# A nanobody interface on dephospho-CoA kinase

The target is a protein from Aquificaceae annotated as dephospho-CoA kinase, and the sequence used here may represent a single domain. The binding site combines a helical surface with an adjoining loop that runs into a strand.

Target sequence: MQYDWKKYEDKLKALREFLEKADALSPEVEAKLYLPGEEGAEKDAKVPYILLCYYTKENVCHKRKIELFEYYLQEDLKDLISKITSMAEEFAMEIEHSEYGGG

Starting nanobody (VHH) sequence: QVQLQESGGGLVQAGGSLRLSCAASGNTSGIYYLGWYRQAPGKEREFVAAIVLDDITAYADSVKGRFTISRDNAKNTVYLQMNSLKPEDTAVYYCASTRRGYWGQGTQVTVSS

Computed backbone of the complex, before any changes:
């Protein structure tokens, strides 16, 4: 589960830059990368993770965490981003189908 | 503000093809995500395909290998090429951006067997 994530620093930097430029990964879902020990990260985080936020029309964020296990960071960056985008879409559909609505 | 307009729907026989268009207008300089969604009668809306930035794509499993999303930045238009169409693909297709779920009126795709 834990691994030396710092050996993937360049890929993690590129992923952060992509997420910041993309702004969102679905009409309602924003994504942010956190590294262990970083300001704003969960205190007990052991690996890098993506925090997905689905924003309701009252600006309440429904959260889902995607832990970046080592196999994610071993993939080509474009394939990783495609997978994260798919996860964000699945998350959005789960929220919308539970009758919170899309906005 | 960004406005999205879907077009290209119609009636097609199973095995056929259609190309949907999503034309963006207004302040398009910050549009990095465009996605296609669909809703069939009596079903919940589902994700179909998305393009992020210029060339990173994601697809629902049900359309992989049959549908291709692409982007023409010069025209501010995203395309959904739908091949090998099945009756199960019958739905109203919507495009959306990262603008808090603004959805157009959609375009009807009907696939007859």
């Amino acid at each position: 589960m834990q691994y030396d994530w710092k050996k993937y620093e360049d890929k993690l930097k590129a992923l952060r830059e992509f997420l910041e430029k993309a702004d969102a990964l679905s009409p309602e879902v924003e994504a942010k990368l956190y590294l262990p020990g970083e300001e704003g990260a969960e205190k007990d985080a052991k690996v890098p993770y993506i925090l997905l936020c689905y924003y309701t029309k009252e600006n309440v964020c429904h959260k889902r965490k995607i832990e970046l296990f080592e196999y994610y960071l071993q993939e080509d960056l474009k394939d990783l981003i495609s997978k994260i985008t798919s996860m964000a879409e699945e998350f959005a559909m789960e929220i919308e189908h539970s009758e919170y609505g899309g906005g | 503000q960004v406005q999205l307009q879907e077009s290209g729907g119609g009636l097609v026989q199973a095995g056929g093809s259609l190309r949907l268009s999503c034309a963006a207008s207004g302040n398009t300089s910050g549009i990095y995500y465009l996605g296609w969604y669909r809703q069939a009668p009596g079903k919940e809306r589902e994700f179909v395909a998305a393009i992020v930035l210029d060339d990173i794509t994601a697809y629902a499993d049900s359309v992989k290998g049959r549908f291709t999303i692409s982007r023409d930045n010069a025209k501010n238009t995203v395309y959904l090429q739908m091949n090998s169409l099945k009756p199960e693909d019958t739905a109203v297709y919507y495009c959306a951006s990262t603008r808090r779920g603004y959805w157009g009126q959609g375009t009807q795709v009907t696939v007859s067997s």

All structures are computed, and every statement about binding comes from prediction rather than measurement. Residues are numbered sequentially along each chain, not by an antibody scheme. Each round makes one substitution in the parent sequence, meaning the best design up to that point.

In the starting model, the binder's CDR2 lies against target Phe18 and the helix carrying Lys78, Ser82 and Thr85. Framework residues meet the same helix farther along, at target Glu89, Met93 and His97. CDR1 and CDR3 face the target loop from Lys21 to Glu28.

## Positions across the three CDRs

Round 1. With A58R, predicted binding comes out far weaker than for the parent sequence. Ala58 in CDR2 rests on target Thr85, whereas the arginine variant cannot be placed on the target with confidence. A long, charged side chain probably finds too little room against the helix.

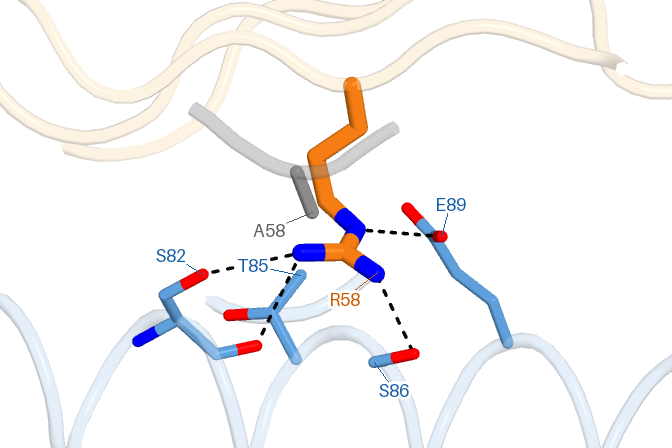
A58R beside target Ser82, Thr85, Ser86 and Glu89, with the old side chain in gray, the new one in orange and target residues in blue. These views use one predicted model apiece and draw its polar contacts as dashes; a bond that most other predictions lack is treated as absent in the text.

Round 2. Assuming the binder acquires G101Q, the complex is expected to be about as stable as before. Neither glycine nor glutamine at this CDR3 position keeps a consistent contact with the target, which would explain the indifference. The parent sequence retains Gly101.

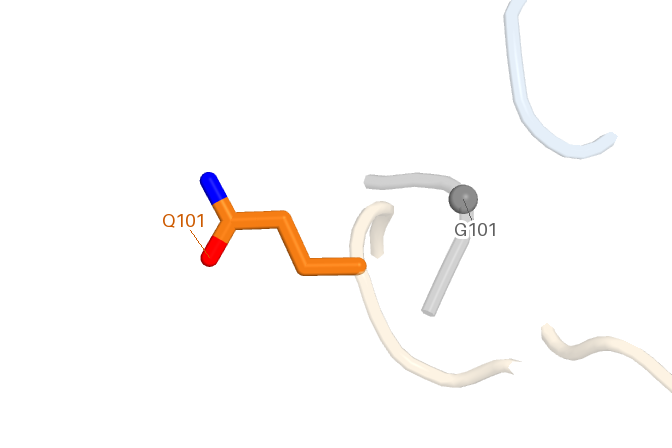
G101Q, with the old binder laid onto the new pose and no target residue near enough to draw.

Round 3. Swap in V52D and the nanobody ends up a much weaker binder in the prediction. Val52 in CDR2 contacts the ring of target Phe18, and no reliable binding geometry emerges with aspartate. The likely cost is stripping water from a carboxylate that has only a nonpolar surface to meet.

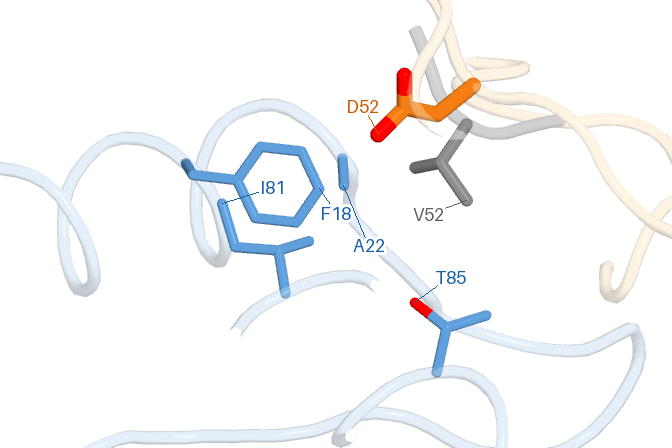
V52D, laid onto the earlier design's pose, with target Phe18, Ala22, Ile81 and Thr85.

Round 4. The Y33V variant is expected to bind the target less tightly than the parent sequence. Tyr33 in CDR1 lies along target Leu25, Ser26 and Pro27 and hydrogen-bonds to target Glu89, linking the loop and helix portions of the site. Valine has neither the reach nor the hydroxyl for this role, which may be why the variant's placement is uncertain.

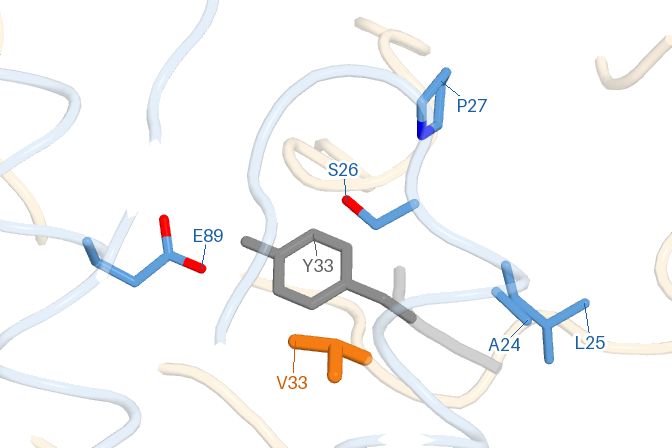
Y33V with target Ala24, Leu25, Ser26, Pro27 and Glu89.

Round 5. The Y32I variant's modelled grip on the target is about the same as before. Isoleucine in CDR1 meets target Lys21 and Ala22 just as tyrosine does, although binder Leu53 loses touch with target Lys21. This packing apparently does not require an aromatic ring. The starting design remains the parent sequence.

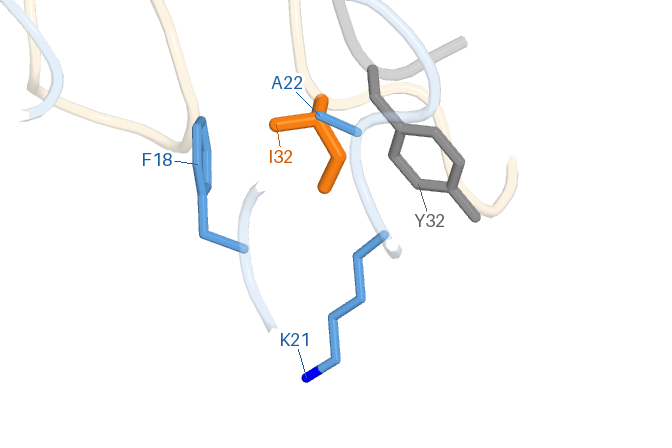
Y32I with target Phe18, Lys21 and Ala22.

## CDR2 and the helical surface

Round 6. The A58V variant shows better predicted binding and becomes the parent sequence. Alanine reaches only target Thr85, while valine also meets Ser82 and Ser86 on the same helix. A compact, branched side chain seems to fill space that alanine leaves empty, without the length and charge of arginine.

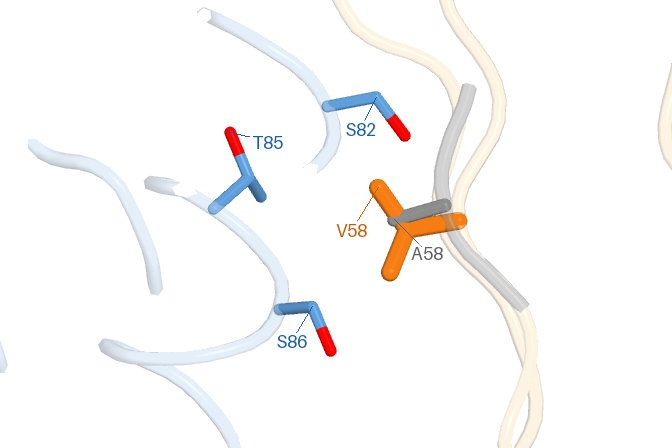
A58V with target Ser82, Thr85 and Ser86.

Round 7. With V58L, computed binding comes out weaker than for the parent sequence. Leucine still touches target Ser82 and Thr85 but no longer Ser86, and the backbone of binder Thr57 loses its hydrogen bond to target Ser82. The longer side chain may hold this stretch of CDR2 away from the helix.

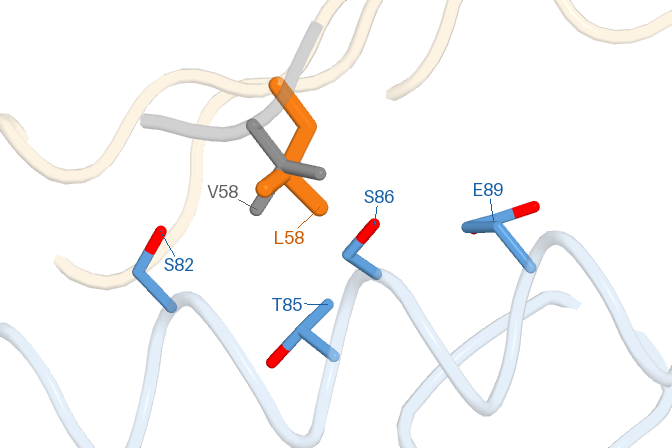
V58L with target Ser82, Thr85, Ser86 and Glu89.

Round 8. If the binder acquires V52L, the complex is predicted to be far less stable. Valine sits against target Phe18, but the leucine variant finds no dependable way to dock. Since both aspartate and leucine fare badly, binder position 52 appears to need the right size and shape as well as nonpolar character.

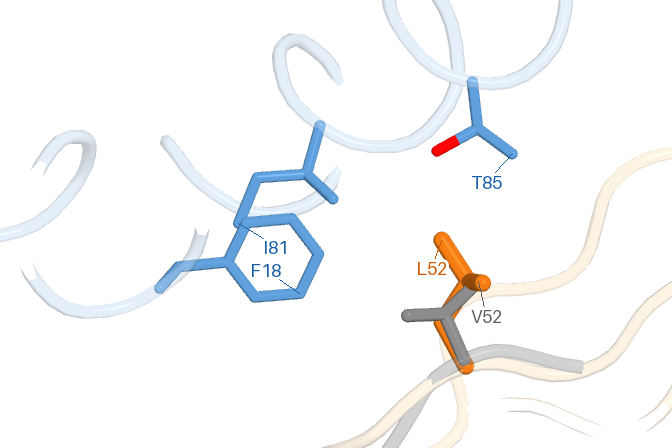
V52L, laid onto the earlier design's pose, with target Phe18, Ile81 and Thr85.

Round 9. Swapping in V58P gives a much weaker predicted binder. Proline keeps only the contact with target Thr85, and the hydrogen bond from binder Thr57 to target Ser82 disappears. In the framework, Tyr37 and Phe47 leave target Met93, with Tyr37 now resting on target Glu89. Proline restricts the backbone and lacks an amide hydrogen, so a local distortion plausibly spreads along the interface.

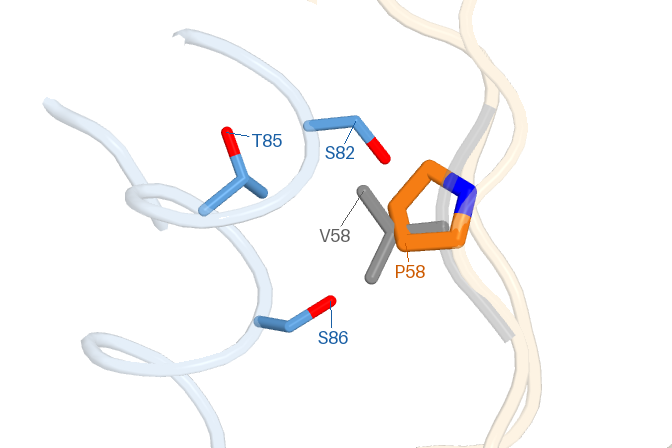
V58P with target Ser82, Thr85 and Ser86.

## Around the target loop

Round 10. The T98G variant is predicted to bind more tightly than the parent sequence, and it is carried forward with Val58. Thr98 in CDR3 leans on target Ala24, whereas glycine only grazes target Ala24, Ser26 and Pro27. These contacts alone do not explain the gain. Removing the side chain may relieve crowding or free the backbone to follow the target loop.

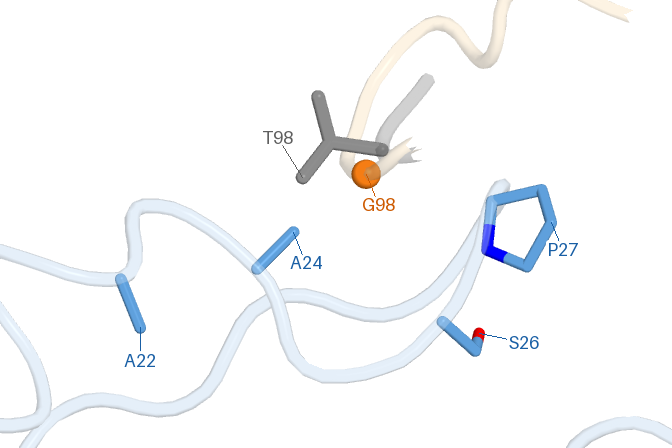
T98G with target Ala22, Ala24, Ser26 and Pro27.

Round 11. The R99G variant's computed grip is tighter than before, and Gly99 joins the parent sequence. Arg99 in CDR3 forms a salt bridge with target Glu30. Glycine gives that up and instead makes main-chain hydrogen bonds with the backbone of target Leu25, Ser26 and Glu28, while binder Tyr32 loses contact with target Ala22. Close backbone pairing appears to be worth more here than an ion pair at the end of a flexible side chain.

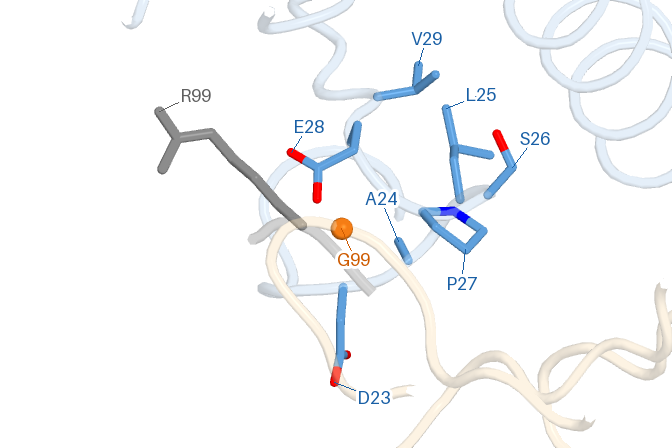
R99G with the target segment from Asp23 to Val29.

Round 12. The A96D variant shows far poorer predicted binding. Ala96, at the base of CDR3, only brushes target Pro27, yet with aspartate the complex has no trustworthy arrangement. Binder aromatic residues cluster around that proline, so the substitution probably forces a charge into a confined, largely nonpolar space.

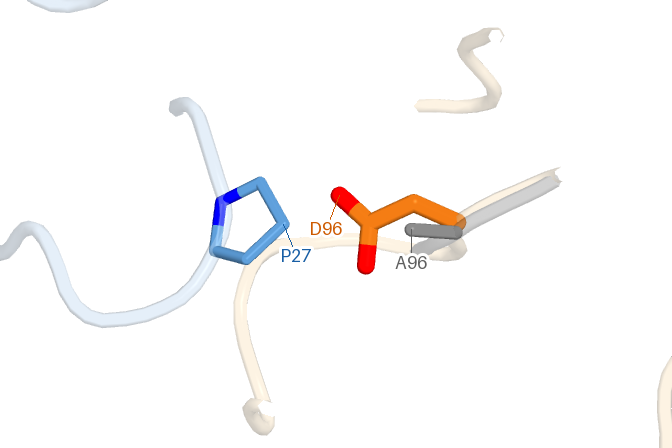
A96D, laid onto the earlier design's pose, with target Pro27.

Round 13. With Y33R, modelled binding comes out weaker than for the parent sequence. Arginine forms a salt bridge with target Glu89, touches target Leu25 and hydrogen-bonds to its backbone, but lacks tyrosine's packing against target Ala24, Ser26 and Pro27. Binder Tyr37 and Phe47 also leave target Met93, and binder Gly99 loses its bond to target Leu25, although some new packing appears elsewhere. Together with Y33V, this suggests that the broad ring matters and that a charge pair cannot replace it.

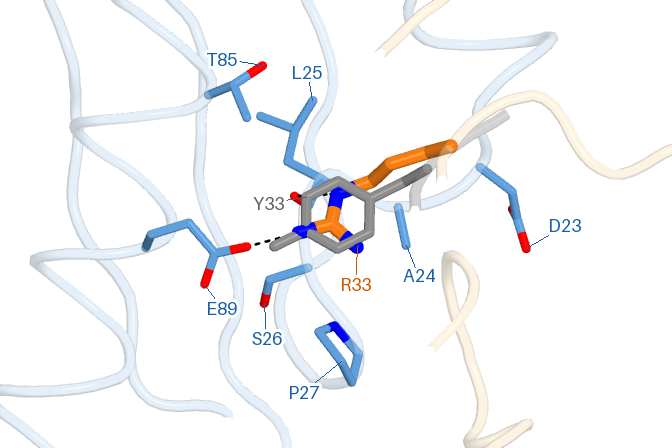
Y33R with target Asp23 through Pro27, Thr85 and Glu89.

Round 14. Assuming the binder acquires G98R, the complex is expected to be much less stable. Arginine lies against target Asp23, but neighbouring binder Gly99 loses its backbone bonds to target Leu25 and Ser26, and binder Phe47 parts from target Met93. Bulk at position 98 seems to obstruct the close approach of CDR3, consistent with the earlier benefit of removing threonine.

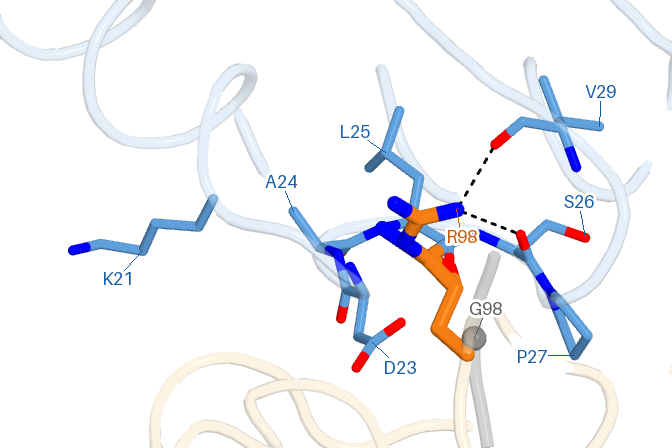
G98R with target Lys21, Asp23 through Pro27, and Val29.

Round 15. Swap in G99S and the prediction is a weaker binder. Serine touches target Asp23, keeps the backbone bond to target Leu25 and hydrogen-bonds to the backbone of target Val29. However, the pairing with target Ser26 and Glu28 is gone, and binder Tyr33 comes off target Pro27. As neither serine nor arginine reproduces glycine's pairing, it may depend on a conformation or a closeness that side chains disfavor.

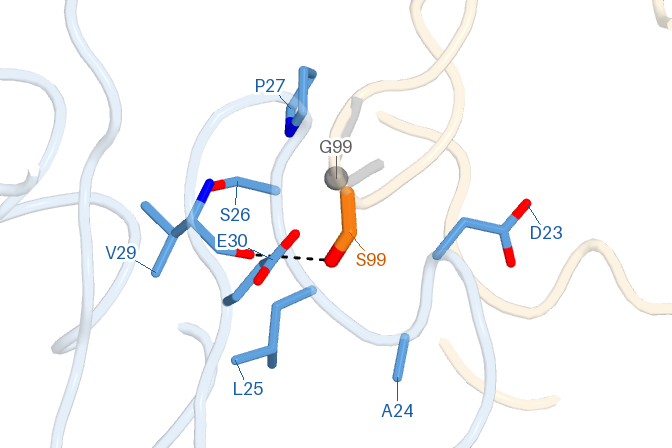
G99S with target Asp23 through Pro27, Val29 and Glu30.

## The helix face and the loop edge

Round 16. The V58L variant, now made in the parent sequence carrying Gly98 and Gly99, is expected to bind far less tightly. Leucine meets target Ser82, Thr85 and Ser86 just as valine does, so the differences lie elsewhere. Binder Gly99 loses its bonds to target Leu25 and Glu28, and binder Phe47 leaves target Met93. Binder Tyr32 regains target Ala22 and binder Glu44 hydrogen-bonds to target His97, evidently without compensating. Extra bulk on the helix may shift the whole nanobody enough to disturb CDR3.

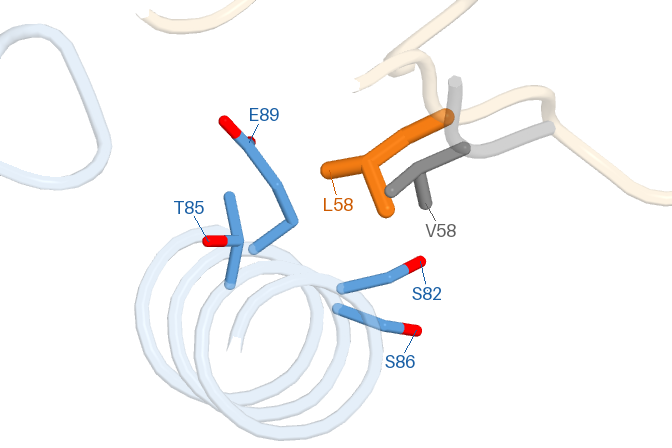
V58L beside target Ser82, Thr85, Ser86 and Glu89.

Round 17. The Y32H variant's predicted grip on the target is tighter than before, and His32 enters the parent sequence. Tyrosine at this stage contacts only target Lys21. Histidine keeps that contact, settles against target Asp23 and hydrogen-bonds to it through both backbone and side chain. Isoleucine made little difference in an earlier background, so the gain probably reflects a compact polar ring suited to the carboxylate rather than the mere removal of tyrosine.

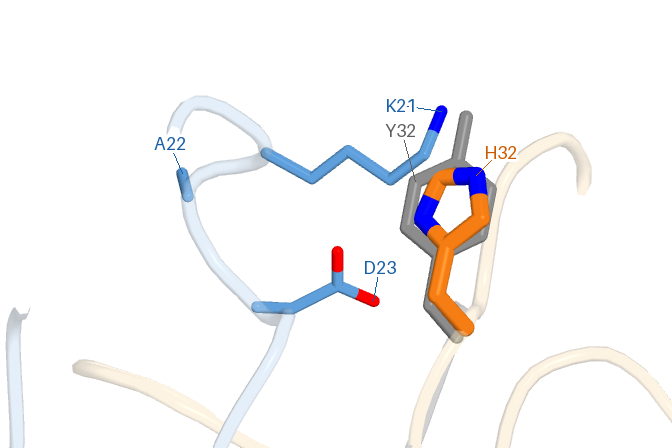
Y32H with target Lys21, Ala22 and Asp23.

Round 18. The S97W variant shows much poorer computed binding. Ser97 in CDR3 lightly touches target Pro27, and tryptophan finds no lasting contact at all. Hydrogen bonds are lost between binder His32 and target Asp23, binder Arg45 and target His97, and binder Gly99 and target Leu25, while binder Tyr37 gains packing against target Glu89. The large indole may reshape the base of CDR3 and so alter how the nanobody sits.

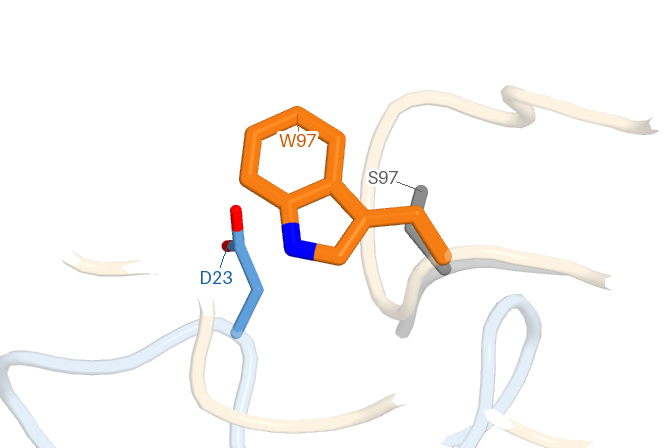
S97W with target Asp23.

Round 19. With G98Q, predicted binding comes out weaker than for the parent sequence. Glutamine rests on target Ala24, as threonine did, and other contacts appear, including a backbone bond between binder Arg100 and target Pro27. However, binder His32 picks up target Ala22 and loses all of its interactions with target Asp23. Like threonine and arginine, glutamine seems to occupy space that is better left free.

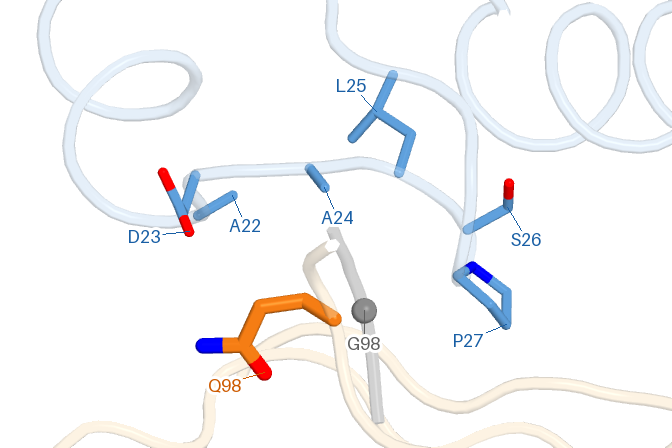
G98Q with the target loop from Ala22 to Pro27.

## The assembled interface

The best design overall carries Y32H, A58V, T98G and R99G. It is predicted to bind far better than the starting nanobody, and its interface is modelled with confidence.

Final nanobody sequence: QVQLQESGGGLVQAGGSLRLSCAASGNTSGIHYLGWYRQAPGKEREFVAAIVLDDITVYADSVKGRFTISRDNAKNTVYLQMNSLKPEDTAVYYCASGGRGYWGQGTQVTVSS

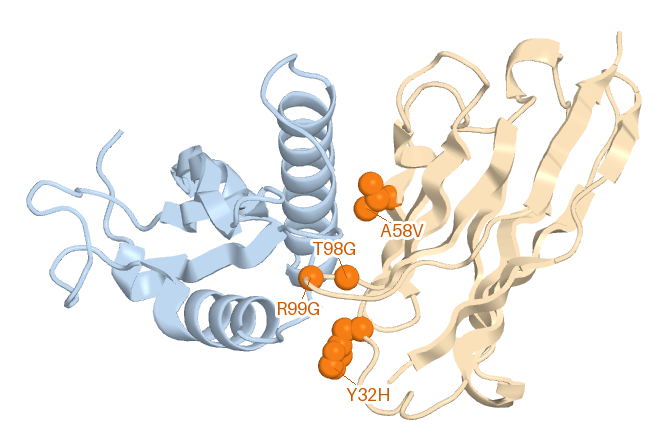
The whole final complex, with the target in pale blue, the binder in pale orange and the side chains that differ from the start as orange spheres.

Along the target loop, the predictions favor a binder that approaches with its backbone. Glycine at binder position 99 pairs with target Leu25, Ser26 and Glu28, and glycine at 98 appears to give it room. In CDR1, histidine at 32 suits target Asp23, while tyrosine at 33 both covers the loop and reaches target Glu89.

On the helical surface, the predictions favor compact nonpolar side chains: valine at binder position 52 against target Phe18, and valine at 58 against target Ser82, Thr85 and Ser86. Binder Tyr37, Phe47 and Trp103 add aromatic contacts around target Pro27, Glu89 and Met93, and binder Asp55, Arg45 and Arg100 form salt bridges with target Lys78, Glu96 and Glu28, respectively. These supporting positions are never varied, so their preferences remain untested.

The changes to avoid in the binder, according to the predictions, are aspartate at 52 or 96, leucine at 52, longer side chains or proline at 58, tryptophan at 97, and replacement of Tyr33, Gly98 or Gly99. A new contact or salt bridge is not favored when it comes at the expense of backbone hydrogen bonds and packing elsewhere in the interface.